# Shaping a nanobody against glucose-1-phosphate adenylyltransferase

Target sequence: MMPKYMQDTMMLGADYYETDAEVASLLAEGRVPIGIGENTKIKDCIIDKNARIGKNVVIANSAGIQEADRSLEGFYIRSGVTIILKNSVIQDGFVI

Starting nanobody: EVQLVESGGGLVQPGGSLRLSCTASGMILRILPMGWYRQAPGNQRELAATIRLFGSLYYADSVKGRFTISRDKNTVYLQMNSLKPEDTAVYYCHLFGWNEGGDISDYWGQGTQVTVSS

This is the structural model for those sequences.
Amino acid sequence: MMPKYMQDTMMLGADYYETDAEVASLLAEGRVPIGIGENTKIKDCIIDKNARIGKNVVIANSAGIQEADRSLEGFYIRSGVTIILKNSVIQDGFVI
Amino acid sequence: EVQLVESGGGLVQPGGSLRLSCTASGMILRILPMGWYRQAPGNQRELAATIRLFGSLYYADSVKGRFTISRDKNTVYLQMNSLKPEDTAVYYCHLFGWNEGGDISDYWGQGTQVTVSS
């Protein structure tokens, strides 16, 4: 299991818990479980409740964007900080 | 409901100083980012300075070295030194807080005018 890396990031947690069986079922269907997938790297982020962040995701804002409304993709950027919306899904391999 | 009140703006000569303050009321987390945007006539609002998560500081290149952002409890300050006419703008305080639905949301002040003129 590859470790995930988070720097200067706040997680607000989850309203409910998925069992190991539920996680396995979600993964078998190609869906993203609640939490943060393997080998994902996150910097300068606020992760709202029940976010589903996939494997090999990079949330680094390498472009230095100070403001963006990407709420249809599950996030927005304000003051250079990435906000991952409540109940949103960030697919495997996505780069912010 | 989170509310922000800015103060400290005004008219000042080039080279002068002003200190802006923004006091937040309501449900906020002081470890979340707090900062200042500005908007000159005909321009888009731009980030001037912010205190990010866990206290890291950001300054726009146009103000670096002249502006200092700081925070004391629910109040964020912007010390503006060596002011130039180009700094003329409405300055808006920004922070994240909890809305009534329990979600993280943006909150903005009403704005305070800073005018730098000879």

The target sequence comes from a plant (Pentapetalae) glucose-1-phosphate adenylyltransferase. Its site combines nonpolar side chains (Met10, Leu12, Ile46, Val81, Ile83) with polar and charged ones, including Asp8, Gln66, Glu67, Arg78 and Ser79, spread across strands and loops. The 118-residue binder meets it with its three variable loops, CDR1, CDR2 and CDR3, and part of its framework.

All structures and binding outcomes here are computed, and none has been tested experimentally. Numbering runs sequentially along each chain, without an antibody scheme. Every substitution is in the binder, and each candidate is built on and compared with the running best, initially the starting nanobody.

## L32Y+Y58W+F96G

Problem: What is the expected binding outcome of L32Y+Y58W+F96G?

Solution: Probably greatly diminished binding, so the starting design stays. Originally, binder Leu32 rests against target Met10, binder Tyr58 against target Gln66, and binder Phe96 against target Ile46, Arg78 and Ile83. The candidate cannot be placed reliably on the target. Glycine may leave a cavity, though either enlarged side chain could also be responsible.

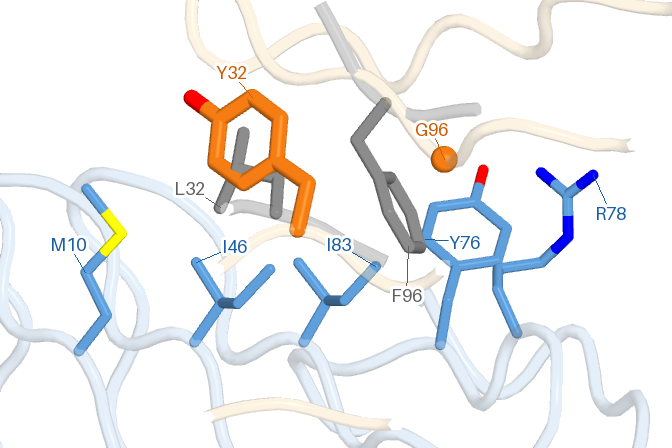
F96G and L32Y near target Met10, Ile46, Arg78 and Ile83, with old side chains gray, new ones orange and target residues blue. In every panel, a dashed line is a polar contact in that particular model; the description keeps to bonds found in a majority of the models.

## R52Y

Problem: Quick sanity check on R52Y: gain, loss, or wash?

Solution: A large predicted loss, and we discard it. Binder Arg52, in CDR2, hydrogen-bonds to target Gln66 and the backbone of target Ser79 while lying against target Val81. No dependable complex emerges with tyrosine, whose rigid ring probably cannot reproduce arginine's flexible reach and hydrogen-bond donors.

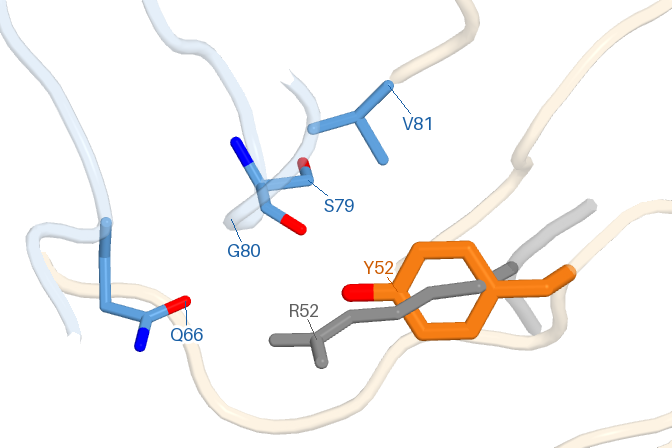
R52Y laid onto the earlier design's pose, beside target Gln66, Ser79, Gly80 and Val81.

## R52Y+L53Y+G102A

Problem: Is it true, as my colleague thinks, that R52Y+L53Y+G102A binds more poorly than the running best?

Solution: Yes, predicted binding is far weaker, so it is dropped. Besides replacing Arg52, it changes binder Leu53, which contacts target Met10 and Ile46, and binder Gly102, which grazes target Lys86. The new geometry is uncertain. Since R52Y alone is already very costly, we learn little about its companions.

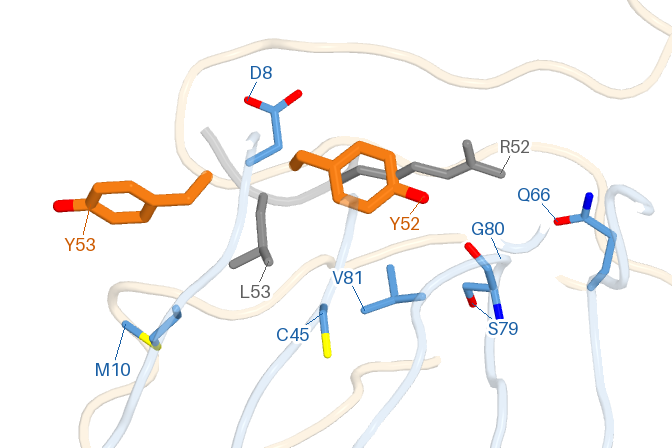
R52Y and L53Y laid onto the earlier design's pose, near target Met10, Gln66, Ser79 and Val81.

## R52D

Problem: Before R52D goes on the order sheet, does it hurt binding?

Solution: Yes, predicted binding suffers badly, and Arg52 stays. The candidate has no trustworthy placement. Aspartate is short and cannot donate hydrogen bonds, so it probably forfeits the links to target Gln66 and Ser79.

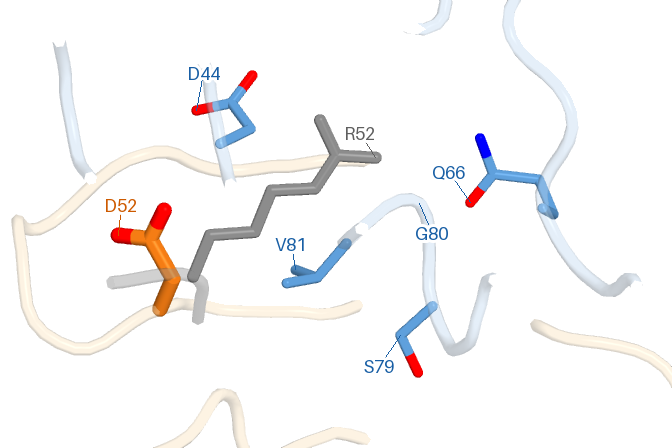
R52D with target Asp44, Gln66, Ser79 and Val81.

## L53P+Y58I+S105T

Problem: What should we expect from L53P+Y58I+S105T?

Solution: Probably much weaker binding, so nothing carries forward. In the running best, binder Leu53 meets target Met10 and Ile46, binder Tyr58 meets target Gln66, and binder Ser105 has no lasting partner. The candidate's contacts are unresolved. Proline could distort CDR2, but its effect cannot be separated from the others.

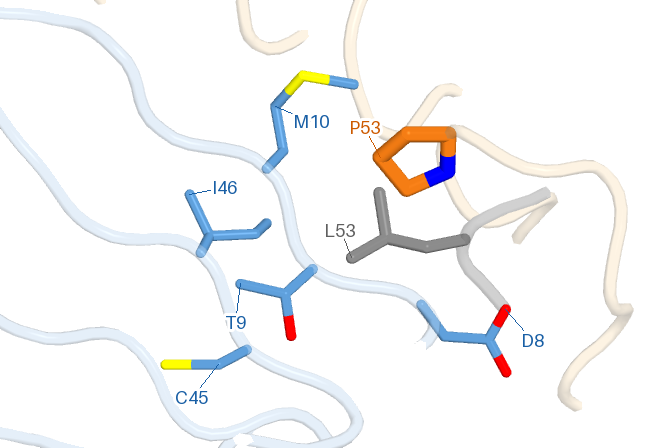
L53P with target Met10, Cys45 and Ile46.

## F54V

Problem: Is F54V a gain, a loss, or a wash?

Solution: A predicted loss, though milder than the preceding ones, and Phe54 stays. This CDR2 ring lies against target Asp8 and Thr9. Valine gives no reliable arrangement to inspect, but its short, branched side chain plausibly covers less of that surface.

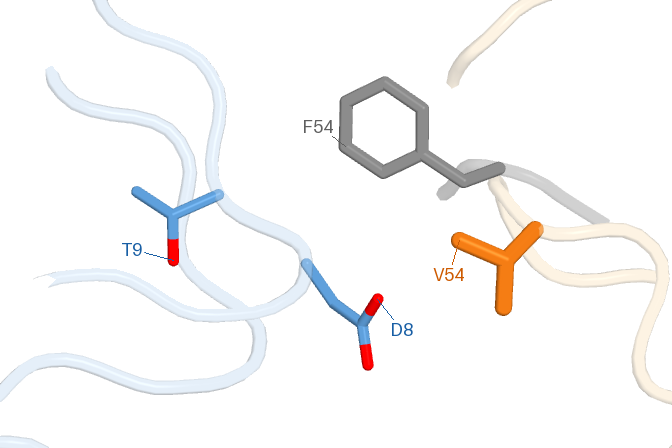
F54V beside target Asp8 and Thr9.

## P33I+S105A

Problem: A colleague suspects P33I+S105A binds more poorly than the running best. Do you agree?

Solution: No, predicted binding is comparable, and the starting design remains. In CDR1, Pro33 only brushes target Ile46 and Val81, whereas isoleucine settles against the latter. Binder Arg30 gains contact with target Met10, but binder Leu53 loses target Ile46, so the changes may cancel. Neither serine nor alanine at binder position 105 engages the target steadily.

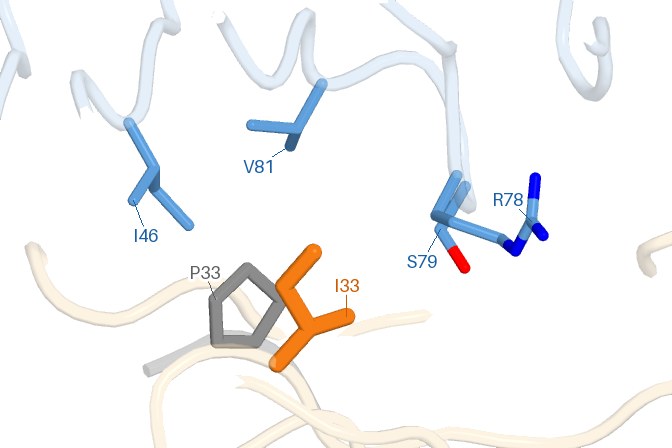
P33I with target Ile46, Arg78, Ser79 and Val81.

## R52H+F96D+I104W

Problem: Before we order R52H+F96D+I104W, does it harm binding?

Solution: Yes, severely by prediction, so we leave it. No credible complex replaces the hydrogen bonds of binder Arg52 or the contacts of binder Phe96 and Ile104 around target Ile46. Histidine may be too short, aspartate costly to bury and tryptophan too bulky, but none is isolated here.

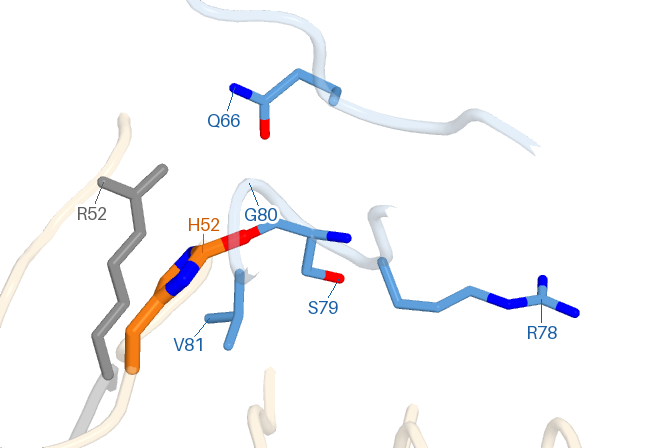
R52H with target Gln66, Arg78, Ser79 and Val81.

## W98L

Problem: What is the expected binding outcome of W98L?

Solution: Probably improved binding, and this becomes the running best. In CDR3, Trp98 presses against target Leu12, which leucine only skims. Elsewhere, binder Ile104 gains a backbone hydrogen bond to target Asp48 and binder Asp106 a hydrogen bond to target Tyr76, while binder Phe54 loses target Thr9. The smaller side chain may let CDR3 settle more favorably.

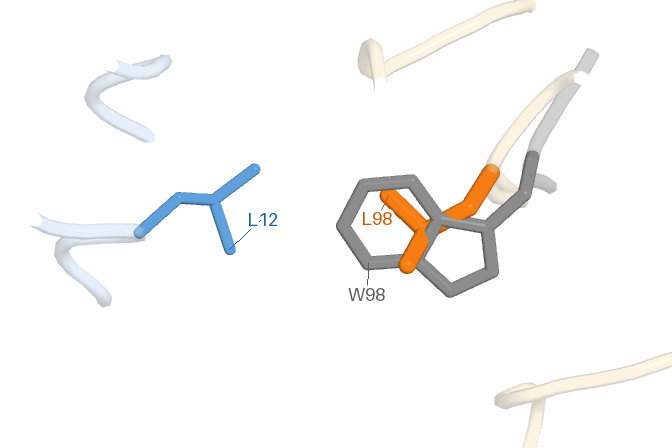
W98L beside target Leu12.

## F96P

Problem: Quick check on F96P: gain, loss, or wash?

Solution: A large computed loss, so the running best holds. Binder Phe96 now touches target Ile46, Tyr76, Arg78 and Ile83. With proline, the binding geometry is undetermined. It probably lacks the reach to cover this patch and may also bend the CDR3 backbone.

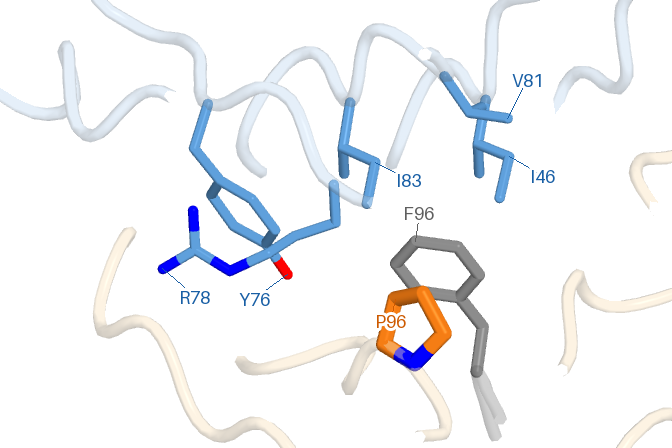
F96P with target Ile46, Tyr76, Arg78 and Ile83.

## H94E

Problem: My colleague thinks H94E weakens binding relative to the running best. What is your opinion?

Solution: The prediction agrees, by a wide margin, and His94 stays. This binder residue lies against target Arg78, so glutamate might seem to offer a salt bridge, yet no convincing complex forms. Perhaps stripping water from the acid costs more than that pairing repays.

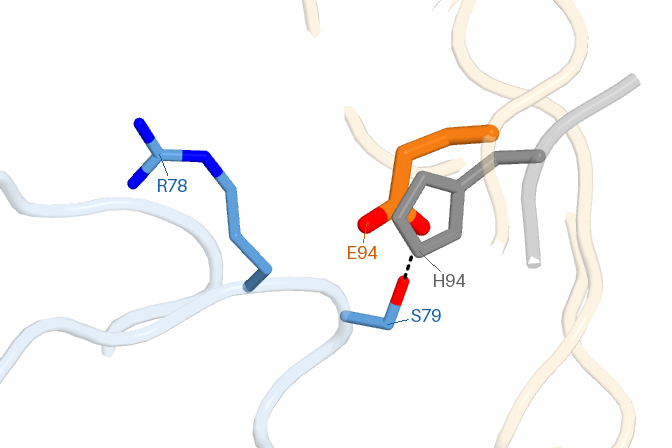
H94E beside target Arg78 and Ser79.

## L53A

Problem: Before L53A goes on the order sheet, does it hurt binding?

Solution: Yes, modelled binding falls sharply, and we keep Leu53. In the running best, this CDR2 leucine nestles against target Ile46. The alanine candidate cannot be positioned with confidence, and a lone methyl group is probably too small to preserve that nonpolar contact.

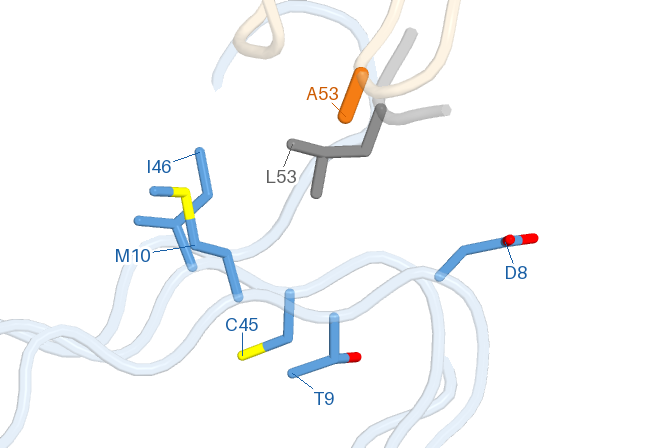
L53A with target Met10, Cys45 and Ile46.

## T50Y+I104K+D106Y

Problem: What outcome do you expect for T50Y+I104K+D106Y?

Solution: Probably greatly diminished binding, so it is set aside. Binder Thr50 adjoins target Ser79, and binder Ile104 contacts target Leu12, Ile46, Asp48 and Ile83. Binder Asp106 forms a salt bridge with target Arg78 and a hydrogen bond with target Tyr76. With the new arrangement uncertain, crowding at 50, buried charge at 104 and the lost bridge at 106 are all possible causes.

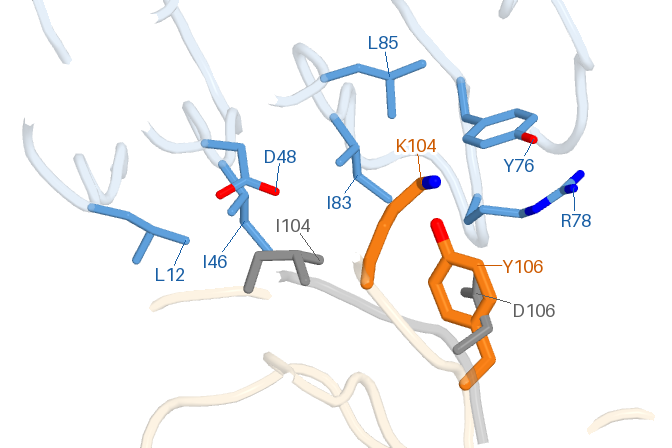
I104K and D106Y with target Leu12, Ile46, Asp48, Tyr76 and Arg78.

## G101R+D106E

Problem: Gain, loss, or wash for G101R+D106E?

Solution: A predicted gain, and both join W98L in the running best. Binder Gly101 grazes target Lys86, whereas Arg101 makes a backbone hydrogen bond to target Lys49. Binder Glu106 keeps the salt bridge to target Arg78, trading the hydrogen bond to target Tyr76 for packing.

Elsewhere, binder Asp103 gains a salt bridge to target Lys49, and binder Pro33 and Phe54 engage target Ile46 and Thr9 respectively, although binder Tyr37 loses a hydrogen bond to target Ser79. A broader adjustment may explain the gain, and neither substitution earns sole credit.

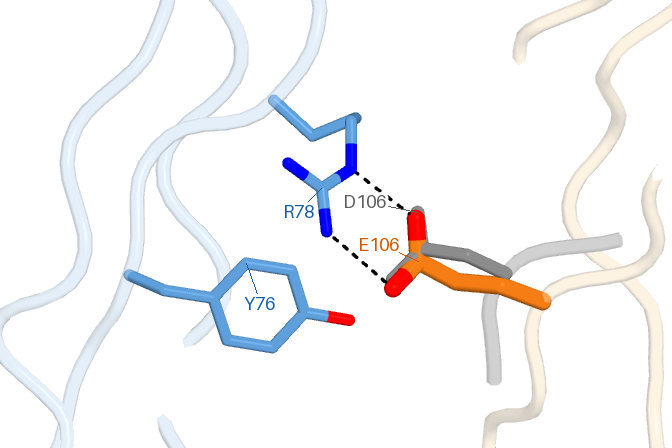
D106E beside target Tyr76 and Arg78.

## I31V+R101L

Problem: Does I31V+R101L bind more poorly than the running best, as a colleague suggests?

Solution: No, computed binding is comparable, and the running best stands. Shortening binder Ile31 to valine loosens its contact with target Met10. Binder Leu101 retains the backbone hydrogen bond to target Lys49, suggesting that arginine's side chain is dispensable there.

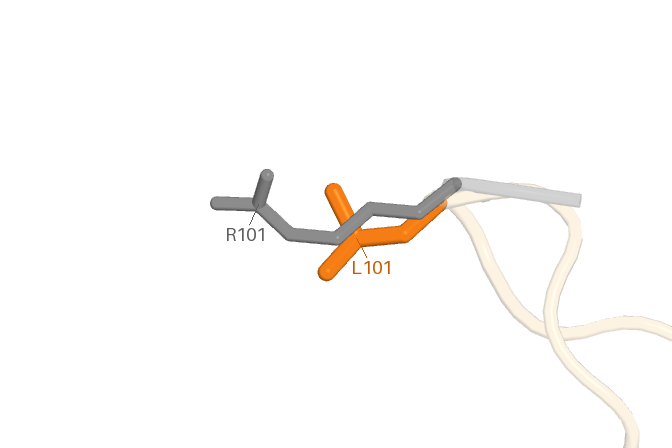
R101L, with no target residue close enough to be drawn.

## P33I+S56K+F96L

Problem: Before we order P33I+S56K+F96L, does it hurt binding?

Solution: No, it is predicted to help, and all three enter the running best. In CDR2, Ser56 has no regular partner, but Lys56 forms salt bridges with target Asp8 and Asp44, despite the nearby positive charge of target Lys43. Binder position 33 shifts from target Ile46 to Val81. Binder Leu96 keeps only target Ile83 from phenylalanine's contacts.

Binder Arg30 also reaches target Met10, binder Arg45 pairs with target Glu67, and binder Tyr37 switches a hydrogen bond from target Glu67 to Ser79. Binder Leu53 loses target Cys45, and binder Arg101 loses its bond to target Lys49. Lysine's bridges are an attractive explanation, but no candidate isolates them.

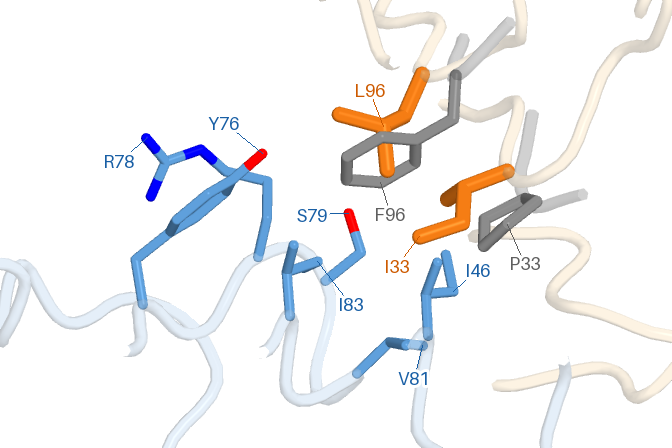
F96L and P33I with target Ile46, Arg78, Val81 and Ile83.

## R30V+T50N

Problem: What is the expected binding outcome of R30V+T50N?

Solution: Probably much weaker binding, so neither is kept. Valine gives up binder Arg30's contact with target Met10. Binder Asn50 hydrogen-bonds to the backbone of target Ser79, replacing threonine's packing. Binder Ile33 gains target Ser79, and binder Tyr37 regains its bond to target Glu67. However, framework Arg45 loses its salt bridge to target Glu67, and framework Leu47 parts from target Gln66. The new contacts apparently fail to repay these losses.

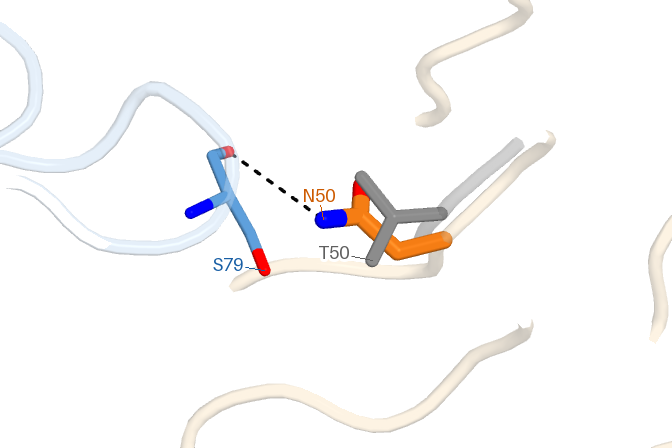
T50N beside target Ser79.

## S105A

Problem: Quick sanity check on S105A: gain, loss, or wash?

Solution: A predicted wash, so Ser105 stays. Neither side chain makes persistent contact with the target, which suggests that the hydroxyl at this CDR3 position contributes little.

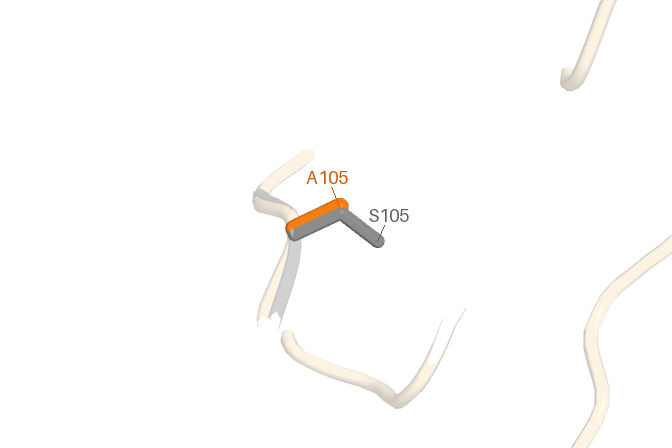
S105A, with no target residue near enough to be shown.

## P33I+S56K+F96L+W98L+G101R+D106E

The overall best carries these six substitutions. It is predicted to bind far better than the starting nanobody, and its interface is modelled with confidence.

Final sequence: EVQLVESGGGLVQPGGSLRLSCTASGMILRILIMGWYRQAPGNQRELAATIRLFGKLYYADSVKGRFTISRDKNTVYLQMNSLKPEDTAVYYCHLLGLNERGDISEYWGQGTQVTVSS

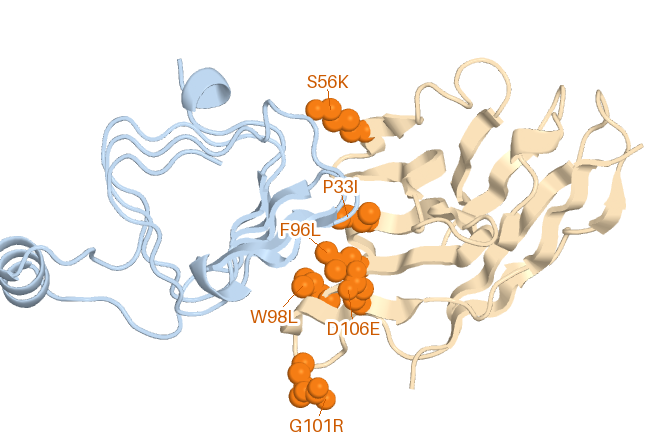
The whole final complex, with the target pale blue, the binder pale orange and side chains that differ from the start as orange spheres.

## What this target wants from a binder

In CDR2, the predictions favor Arg52 for hydrogen bonds to target Gln66 and Ser79, Leu53 against target Met10 and Ile46, and Phe54 over target Asp8 and Thr9. Single substitutions support each choice. Binder Lys56, facing target Asp8 and Asp44, and binder Ile33, against target Val81, are favored only as part of a combination.

In CDR3, they favor His94 and an acidic residue at 106 beside target Arg78, along with medium-sized nonpolar side chains: Leu96 against target Ile83, and Leu98 and Ile104 against target Leu12. The best model also uses binder Arg30 and Leu32 around target Met10, and binder Tyr37, Arg45, Leu47 and Thr50 around target Gln66, Glu67 and Ser79. Binder positions 31, 101 and 105 appear to tolerate the changes tried.

The predictions argue against replacing binder Arg52, shrinking Leu53 or Phe54, putting glutamate at 94 or proline at 96, and combining R30V with T50N. Size appears to matter position by position: trimming the CDR2 side chains costs predicted binding, while leucine is favored over the larger tryptophan at 98.